# Shaping a minibinder against a Rhizobium/Agrobacterium response regulator

The starting design was a helical minibinder of 65 residues, lying across a mostly helical face of a response regulator from the Rhizobium/Agrobacterium group. All structures and effects on binding described here were computed by a prediction model, not measured in a laboratory.

Target sequence: MQKAVLIVEDEALIRFVAVDVLEDDGYVAYEAGSVLEAVGILSSREIDVLFTDVDMPGGLTGVDLAKLVAGVYPEIGILVTSGRYHVGADILPAGARFLPKPYDLGLLSSLARELMPHRSSYRAGSSS

Starting binder: MSEFERRYRDELGDEPPEALLDFLEKVERLAEAGGEIPIAFVEKMMNDPEAFEEFVESIKRAQRQ

From the binder's second helix, Phe23 rested against target Val39, Ser43, Val72 and Tyr73. The third helix set Phe41 on target Leu36 and Val39. The fourth ran from target Ser34, hydrogen-bonded by binder Glu54, toward target Ile41 and Arg45, met by binder Ala62. Each variant was made from the best binder so far, the parent sequence, and compared with it.

## 1. Positions 30, 59 and 65

The first variant changed leucine 30 to phenylalanine, isoleucine 59 to tyrosine and glutamine 65 to leucine. On the target, Leu30 had covered Gly71 and Val72, Ile59 had lain on Gly40, and the Gln65 backbone had bonded to Arg45. It ranked lower. No reliable pose emerged, though the aromatic rings may have been too bulky for such close approaches to glycines.

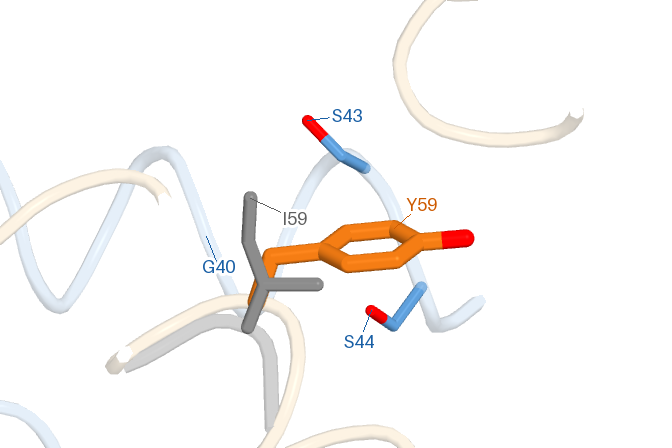
Isoleucine 59 to tyrosine near target Gly40, Ser43 and Ser44, with the old side chain gray, the new one orange and target residues blue. Here and below, any dashes link polar atoms that lie close in one sampled model; a bond that most other predictions lack is treated as absent in the text.

## 2. Positions 54, 61 and 62

Glutamate 54 to tryptophan, arginine 61 to methionine and alanine 62 to lysine altered residues that had engaged target Ser34, Glu37 and Ile41, respectively. The combination was predicted to be severely damaging. The binder could not be placed with confidence, plausibly because its fourth helix had given up a hydrogen bond and a salt bridge.

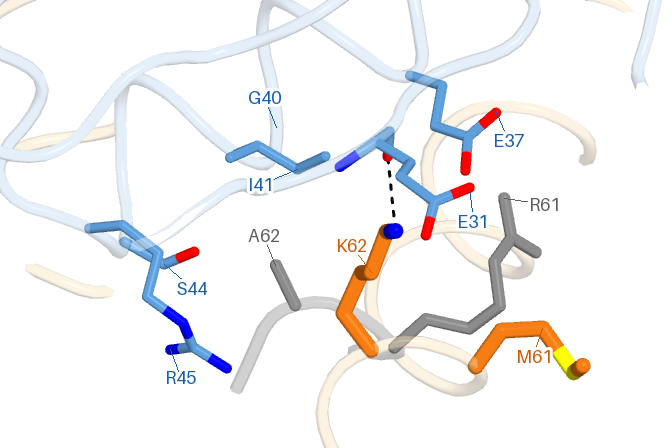
Alanine 62 to lysine and arginine 61 to methionine, with target Glu37, Ile41 and Arg45.

## 3. Positions 23, 44 and 62

Phenylalanine 23 to asparagine replaced the ring between target Val39 and Val72. With it came lysine 44 to glycine and alanine 62 to serine, at contacts with the target's Gly58 backbone and Ile41. This variant ranked far lower. Its placement was uncertain, but a small amide seems a poor match for those valines.

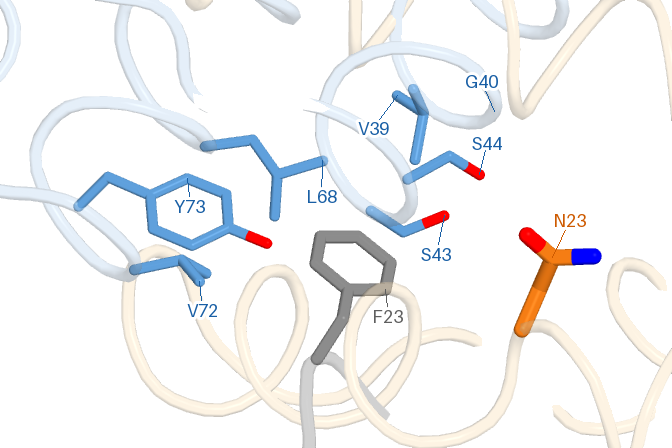
Phenylalanine 23 to asparagine, superimposed on the parent's pose, among target Val39, Ser43, Val72 and Tyr73.

## 4. Positions 37, 58 and 59

Next came isoleucine 37 to threonine, serine 58 to arginine and isoleucine 59 to glutamine. Ile37 had leaned on target Asp64 and Lys67, Ser58 had bonded to the target's Leu36 backbone, and Ile59 had covered target Gly40. The predicted damage was large. Without a trustworthy pose, crowding by the long arginine is only a guess.

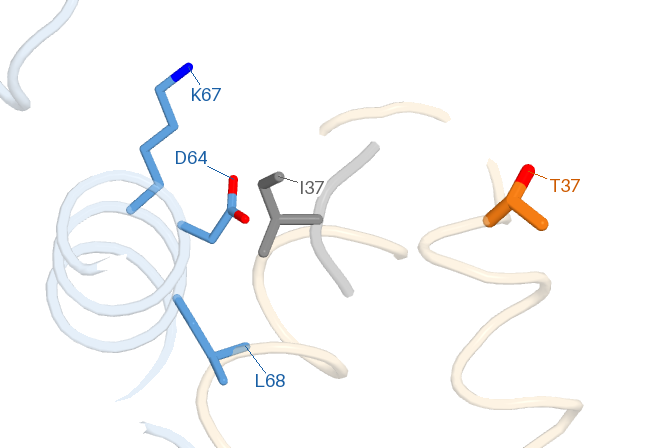
Isoleucine 37 to threonine, overlaid on the parent's pose, beside target Asp64, Lys67 and Leu68.

## 5. Positions 19, 23 and 64

Alanine 19 to valine and arginine 64 to methionine changed residues that grazed target Ser43 and Arg45, while phenylalanine 23 to tyrosine added a hydroxyl to the ring against target Val39 and Val72. The set ranked much lower. No dependable complex was found; perhaps the hydroxyl was costly to bury.

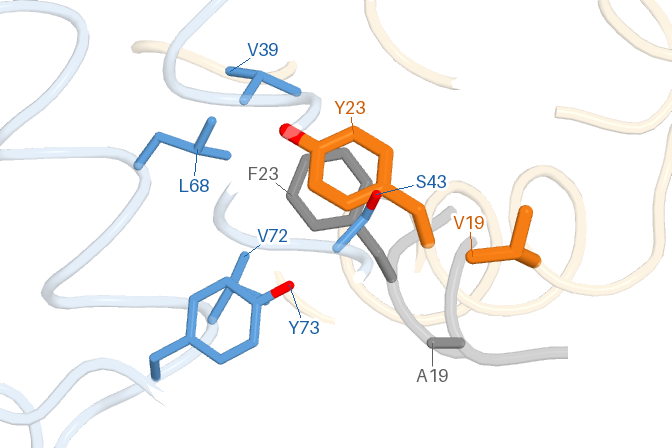
Phenylalanine 23 to tyrosine and alanine 19 to valine, with target Val39, Ser43, Val72 and Tyr73.

## 6. Positions 19, 30 and 65

The changes were alanine 19 to methionine near target Ser43, leucine 30 to histidine over target Gly71 and Val72, and glutamine 65 to methionine at target Arg45. They were predicted to be tolerated, ranking about level, and the parent sequence was retained. Met19 spread over target Ser43 to Arg45 and His30 bonded to the target's Gly71 backbone, but Met65 lacked the backbone bond to Arg45. Gains and losses may have cancelled.

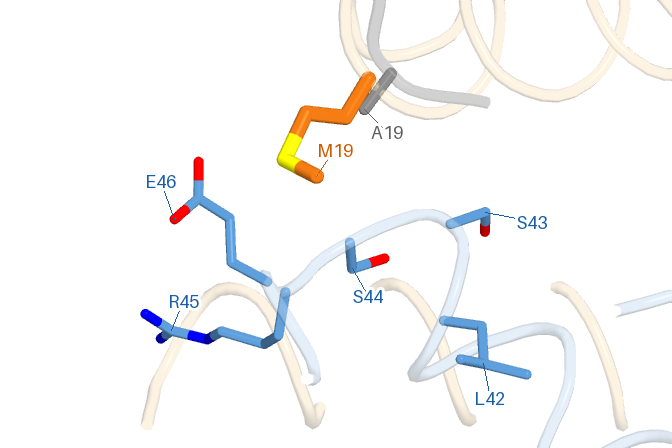
Alanine 19 to methionine alongside target Ser43, Ser44 and Arg45.

## 7. Positions 20 and 55

Leucine 20 to asparagine was paired with phenylalanine 55 to leucine. Leu20 had only brushed target Ser43, whereas Phe55 had pressed on target Val39 and Gly40. The pair ranked higher and was carried forward. Asn20 lay lightly against target Ser43 and Ser44, Leu55 kept the Val39 contact, and binder Asp22 gained a hydrogen bond to target Tyr73. A polar residue by the serines, less bulk at 55, or both may have let the helices settle.

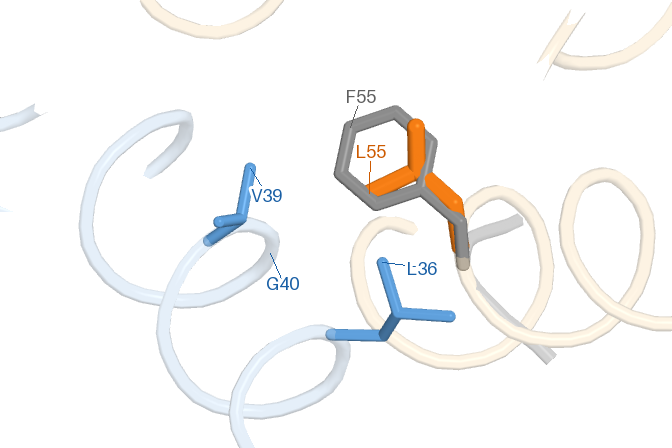
Phenylalanine 55 to leucine, facing target Leu36, Val39 and Gly40.

## 8. Positions 35, 37 and 40

This variant combined glycine 35 to aspartate, isoleucine 37 to alanine and alanine 40 to tyrosine. Only Ile37 had made steady contact, with target Asp64, Lys67 and Leu68. Predicted to be advantageous, it became the parent sequence. Asp35 had no steady partner, Ala37 kept target Lys67, and Tyr40 reached target Leu60 and Asp64. The surface covered by the new ring is a plausible source of the gain, though it was never tested alone.

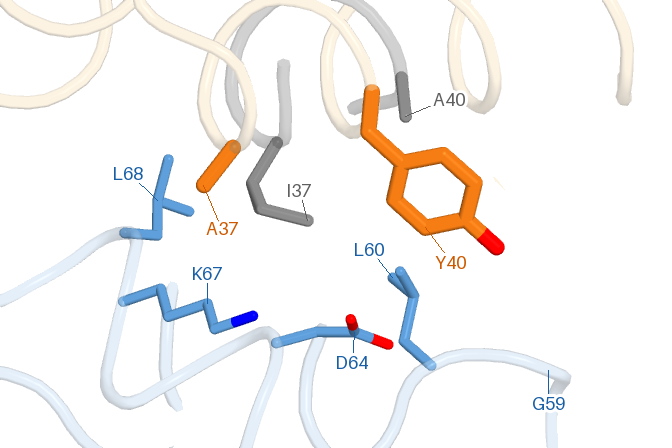
Isoleucine 37 to alanine and alanine 40 to tyrosine, with target Leu60, Asp64 and Lys67.

## 9. Positions 20 and 59

Asparagine 20 to aspartate and isoleucine 59 to methionine involved residues that both skimmed target Ser43 and Ser44. The variant ranked lower. Asp20 formed a hydrogen bond to Ser44, Met59 remained marginal, and binder Lys26 came off target Tyr73. These contacts do not clearly explain the decline.

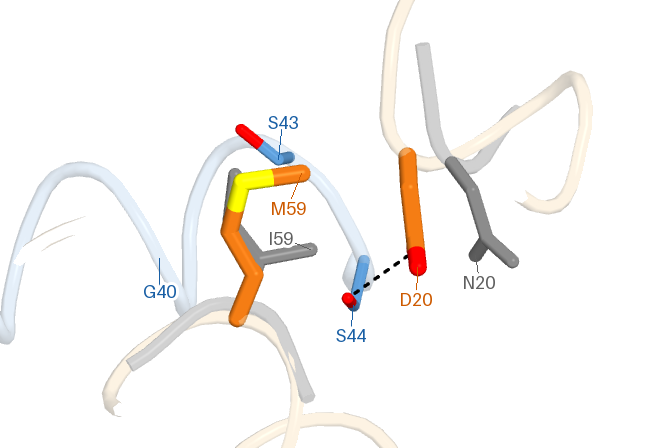
Asparagine 20 to aspartate and isoleucine 59 to methionine, near target Gly40, Ser43 and Ser44.

## 10. Positions 20 and 58

Asparagine 20 to leucine restored the original residue beside the target serines, and serine 58 to threonine added a methyl group where the binder met target Glu37. Together they were predicted to be strongly damaging. Thr58 touched target Glu37 and Gly40, but Leu20 found no stable contact, and binder Asp22 and Lys26 both lost target Tyr73. The second helix had apparently loosened.

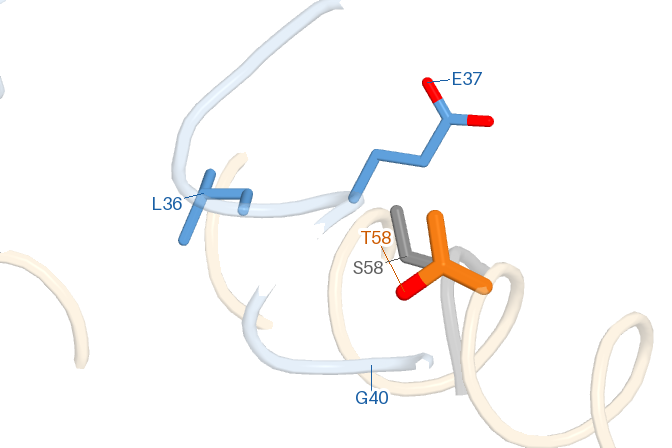
Serine 58 to threonine opposite target Leu36, Glu37 and Gly40.

## 11. Positions 30, 38 and 63

Here the changes were leucine 30 to alanine, proline 38 to leucine and glutamine 63 to asparagine. On the target, Leu30 had covered Gly71 and Val72, Pro38 had met Leu68, and Gln63 had just reached Ser44. The variant ranked far higher and took over as the parent sequence.

Leu38 now spanned target Leu68 and Val72, while Ala30 only grazed Gly71, suggesting that one leucine had taken up the other's job. Asn63 hydrogen-bonded to target Ser44, and binder Asn20 to the backbone of target Ser43. Both packing and polar pairing may have contributed.

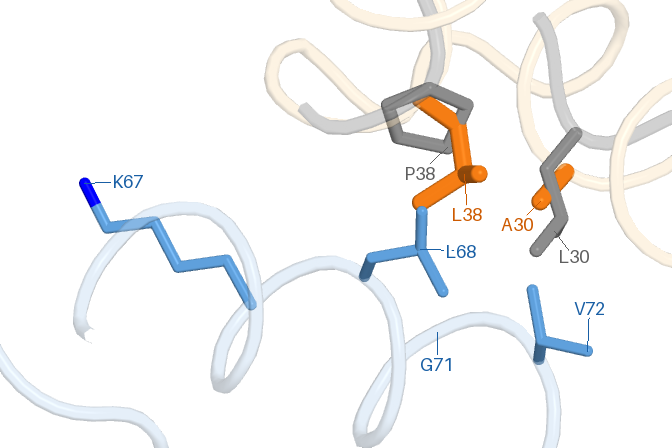
Proline 38 to leucine and leucine 30 to alanine, over target Leu68, Gly71 and Val72.

## 12. Positions 23, 41 and 62

Phenylalanine 23 to arginine, phenylalanine 41 to leucine and alanine 62 to aspartate acted on contacts with the target's Val39 and Val72, its Leu60 and Leu68, and its Ile41, respectively. The ranking fell far lower. No credible pose remained, probably because charged groups were being offered to hydrophobic surface.

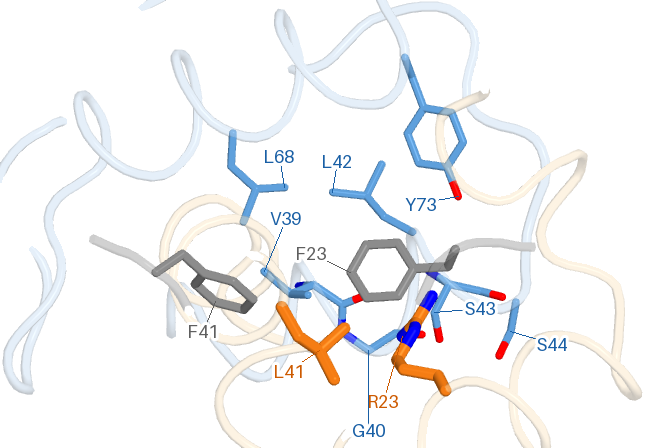
Phenylalanine 23 to arginine and phenylalanine 41 to leucine, placed on the parent's pose, with target Val39, Ser43, Leu68 and Tyr73.

## 13. Positions 20, 62 and 63

Asparagine 20 to leucine, alanine 62 to leucine and asparagine 63 to arginine replaced residues that hydrogen-bonded along target Ser43, Ser44 and Arg45. This was predicted to be highly damaging. The binder's position became uncertain; losing the amides and crowding target Ile41 are both possible causes.

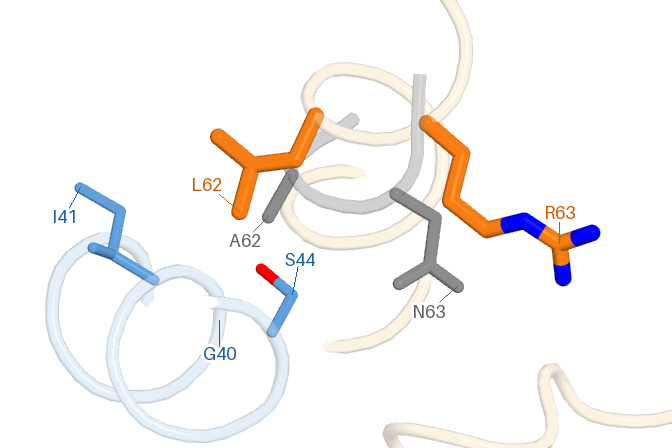
Alanine 62 to leucine and asparagine 63 to arginine, by target Gly40, Ile41 and Ser44.

## 14. Positions 38, 44 and 63

The variant carried leucine 38 to alanine, lysine 44 to leucine and asparagine 63 to glutamine. Leu38 had bridged target Leu68 and Val72, Lys44 had lain along target Gly59 and Leu60, and Asn63 had bonded to target Ser44. It ranked much lower. Ala38 scarcely reached Leu68, Leu44 kept only Leu60, and both Gln63 and binder Asn20 lacked their Ser44 bonds. The interface seems to have weakened in several places at once.

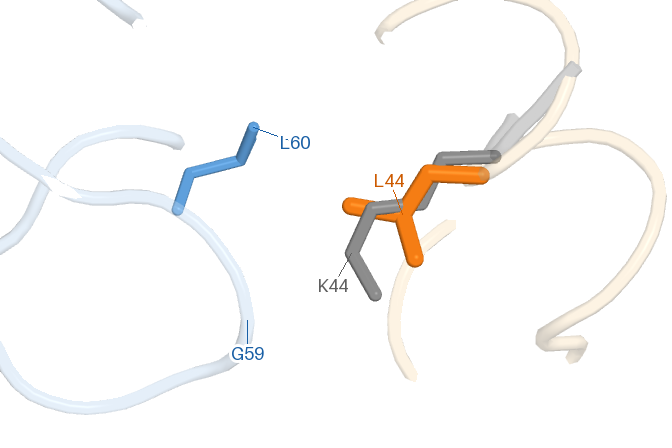
Lysine 44 to leucine against target Gly59 and Leu60.

## 15. Positions 20, 30 and 58

Asparagine 20 to leucine, at the hydrogen bonds to the target serines, was joined by alanine 30 to leucine and serine 58 to histidine, at light contacts with target Gly71 and around target Glu37. The prediction was again one of heavy damage. Leu30 regained target Val72 as binder Leu38 lost it, hinting at competition. His58 rested on target Leu36 and Glu37, but Leu20 disengaged.

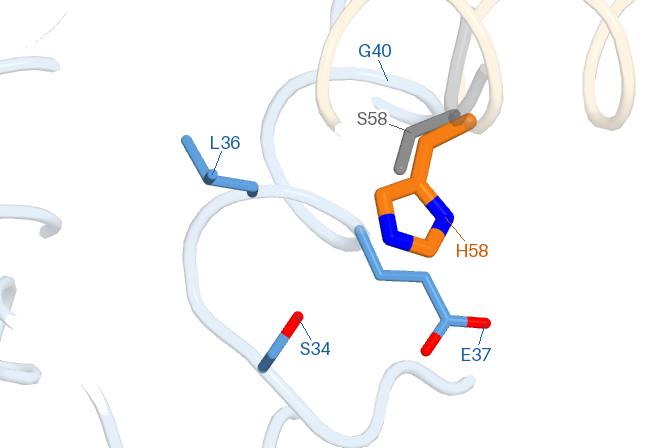
Serine 58 to histidine near target Ser34, Leu36, Glu37 and Gly40.

## 16. Positions 20, 44 and 65

Asparagine 20 to histidine, lysine 44 to tyrosine and glutamine 65 to phenylalanine put rings where the binder had met the target's Ser43 and Ser44, its Gly59 and Leu60, and its Arg45. The result ranked far lower. His20 bonded to Ser43 and Tyr44 to the Gly59 backbone, but Phe65 only brushed Arg45, and binder Ala62 left target Ile41. Losses at the binder's C-terminal end may have outweighed the new contacts.

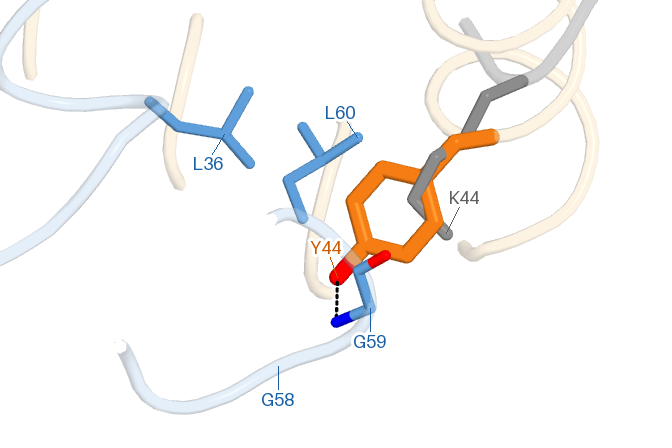
Lysine 44 to tyrosine, with target Leu36, Gly58, Gly59 and Leu60.

## 17. Positions 8, 26 and 32

Tyrosine 8 to valine and glutamate 32 to arginine changed residues without steady target contacts, while lysine 26 to arginine changed one lying on target Val72 and Tyr73. The set was predicted to be advantageous and was kept. Arg26 preserved that packing and added a hydrogen bond to the Val72 backbone, although binder Asn20 lost its bond to target Ser44. The guanidinium's reach may have helped, but the other changes could have acted through the binder's fold.

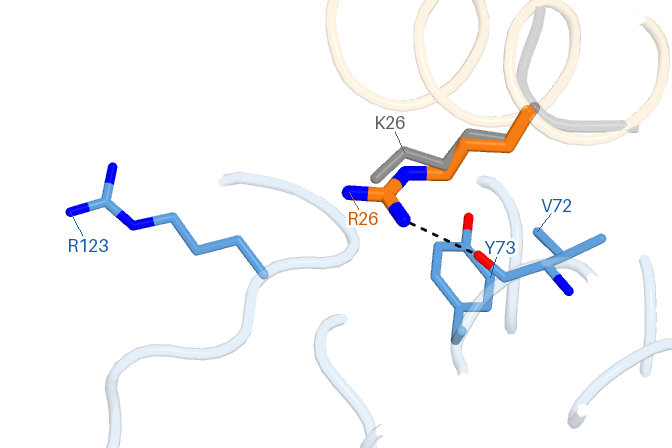
Lysine 26 to arginine beside target Val72, Tyr73 and Arg123.

## What the predictions favor

Variant 17 was the best overall, ranking far higher than the starting design, with a confidently predicted interface.

Final binder: MSEFERRVRDELGDEPPEANLDFLERVERAARAGDEALIYFVEKMMNDPEAFEELVESIKRANRQ

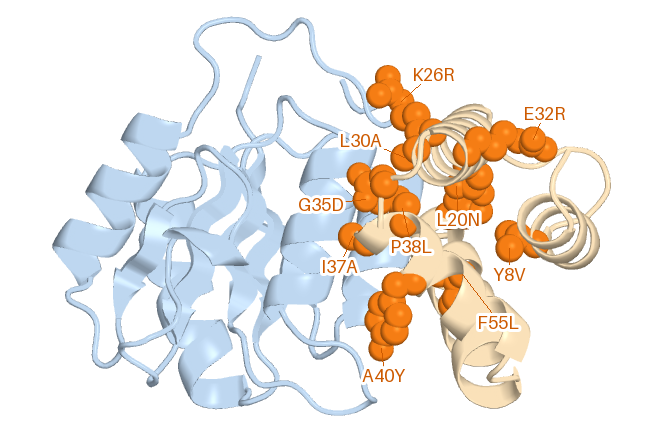
The whole final complex, with the target pale blue, the binder pale orange and side chains that differ from the start as orange spheres.

The predictions favor a hydrophobic center, with binder Phe23, Leu38, Phe41 and Leu55 covering target Leu36, Val39, Leu68 and Val72, and binder Tyr40 extending onto target Leu60. Once leucine occupies binder position 38, alanine appears to suit position 30.

Around that center they favor well-placed polar groups: short amides at binder positions 20 and 63 for target Ser43 and Ser44, arginine at 26 for the target's Val72 backbone, glutamate at 54 for target Ser34, and lysine at 44 along the target's Gly59 loop.

Because changes always came in groups, the warnings rest on recurring patterns. Every variant that replaced binder Phe23 with something more polar, or Ala62 with something larger, lost a reliable pose. Every variant that replaced binder Asn20, Lys44, Ile59 or Asn63, or enlarged Ser58, ranked lower, sometimes despite a new hydrogen bond. The predictions therefore favor keeping the central ring nonpolar, positions 58 and 62 small, and the asparagines beside the target's serines.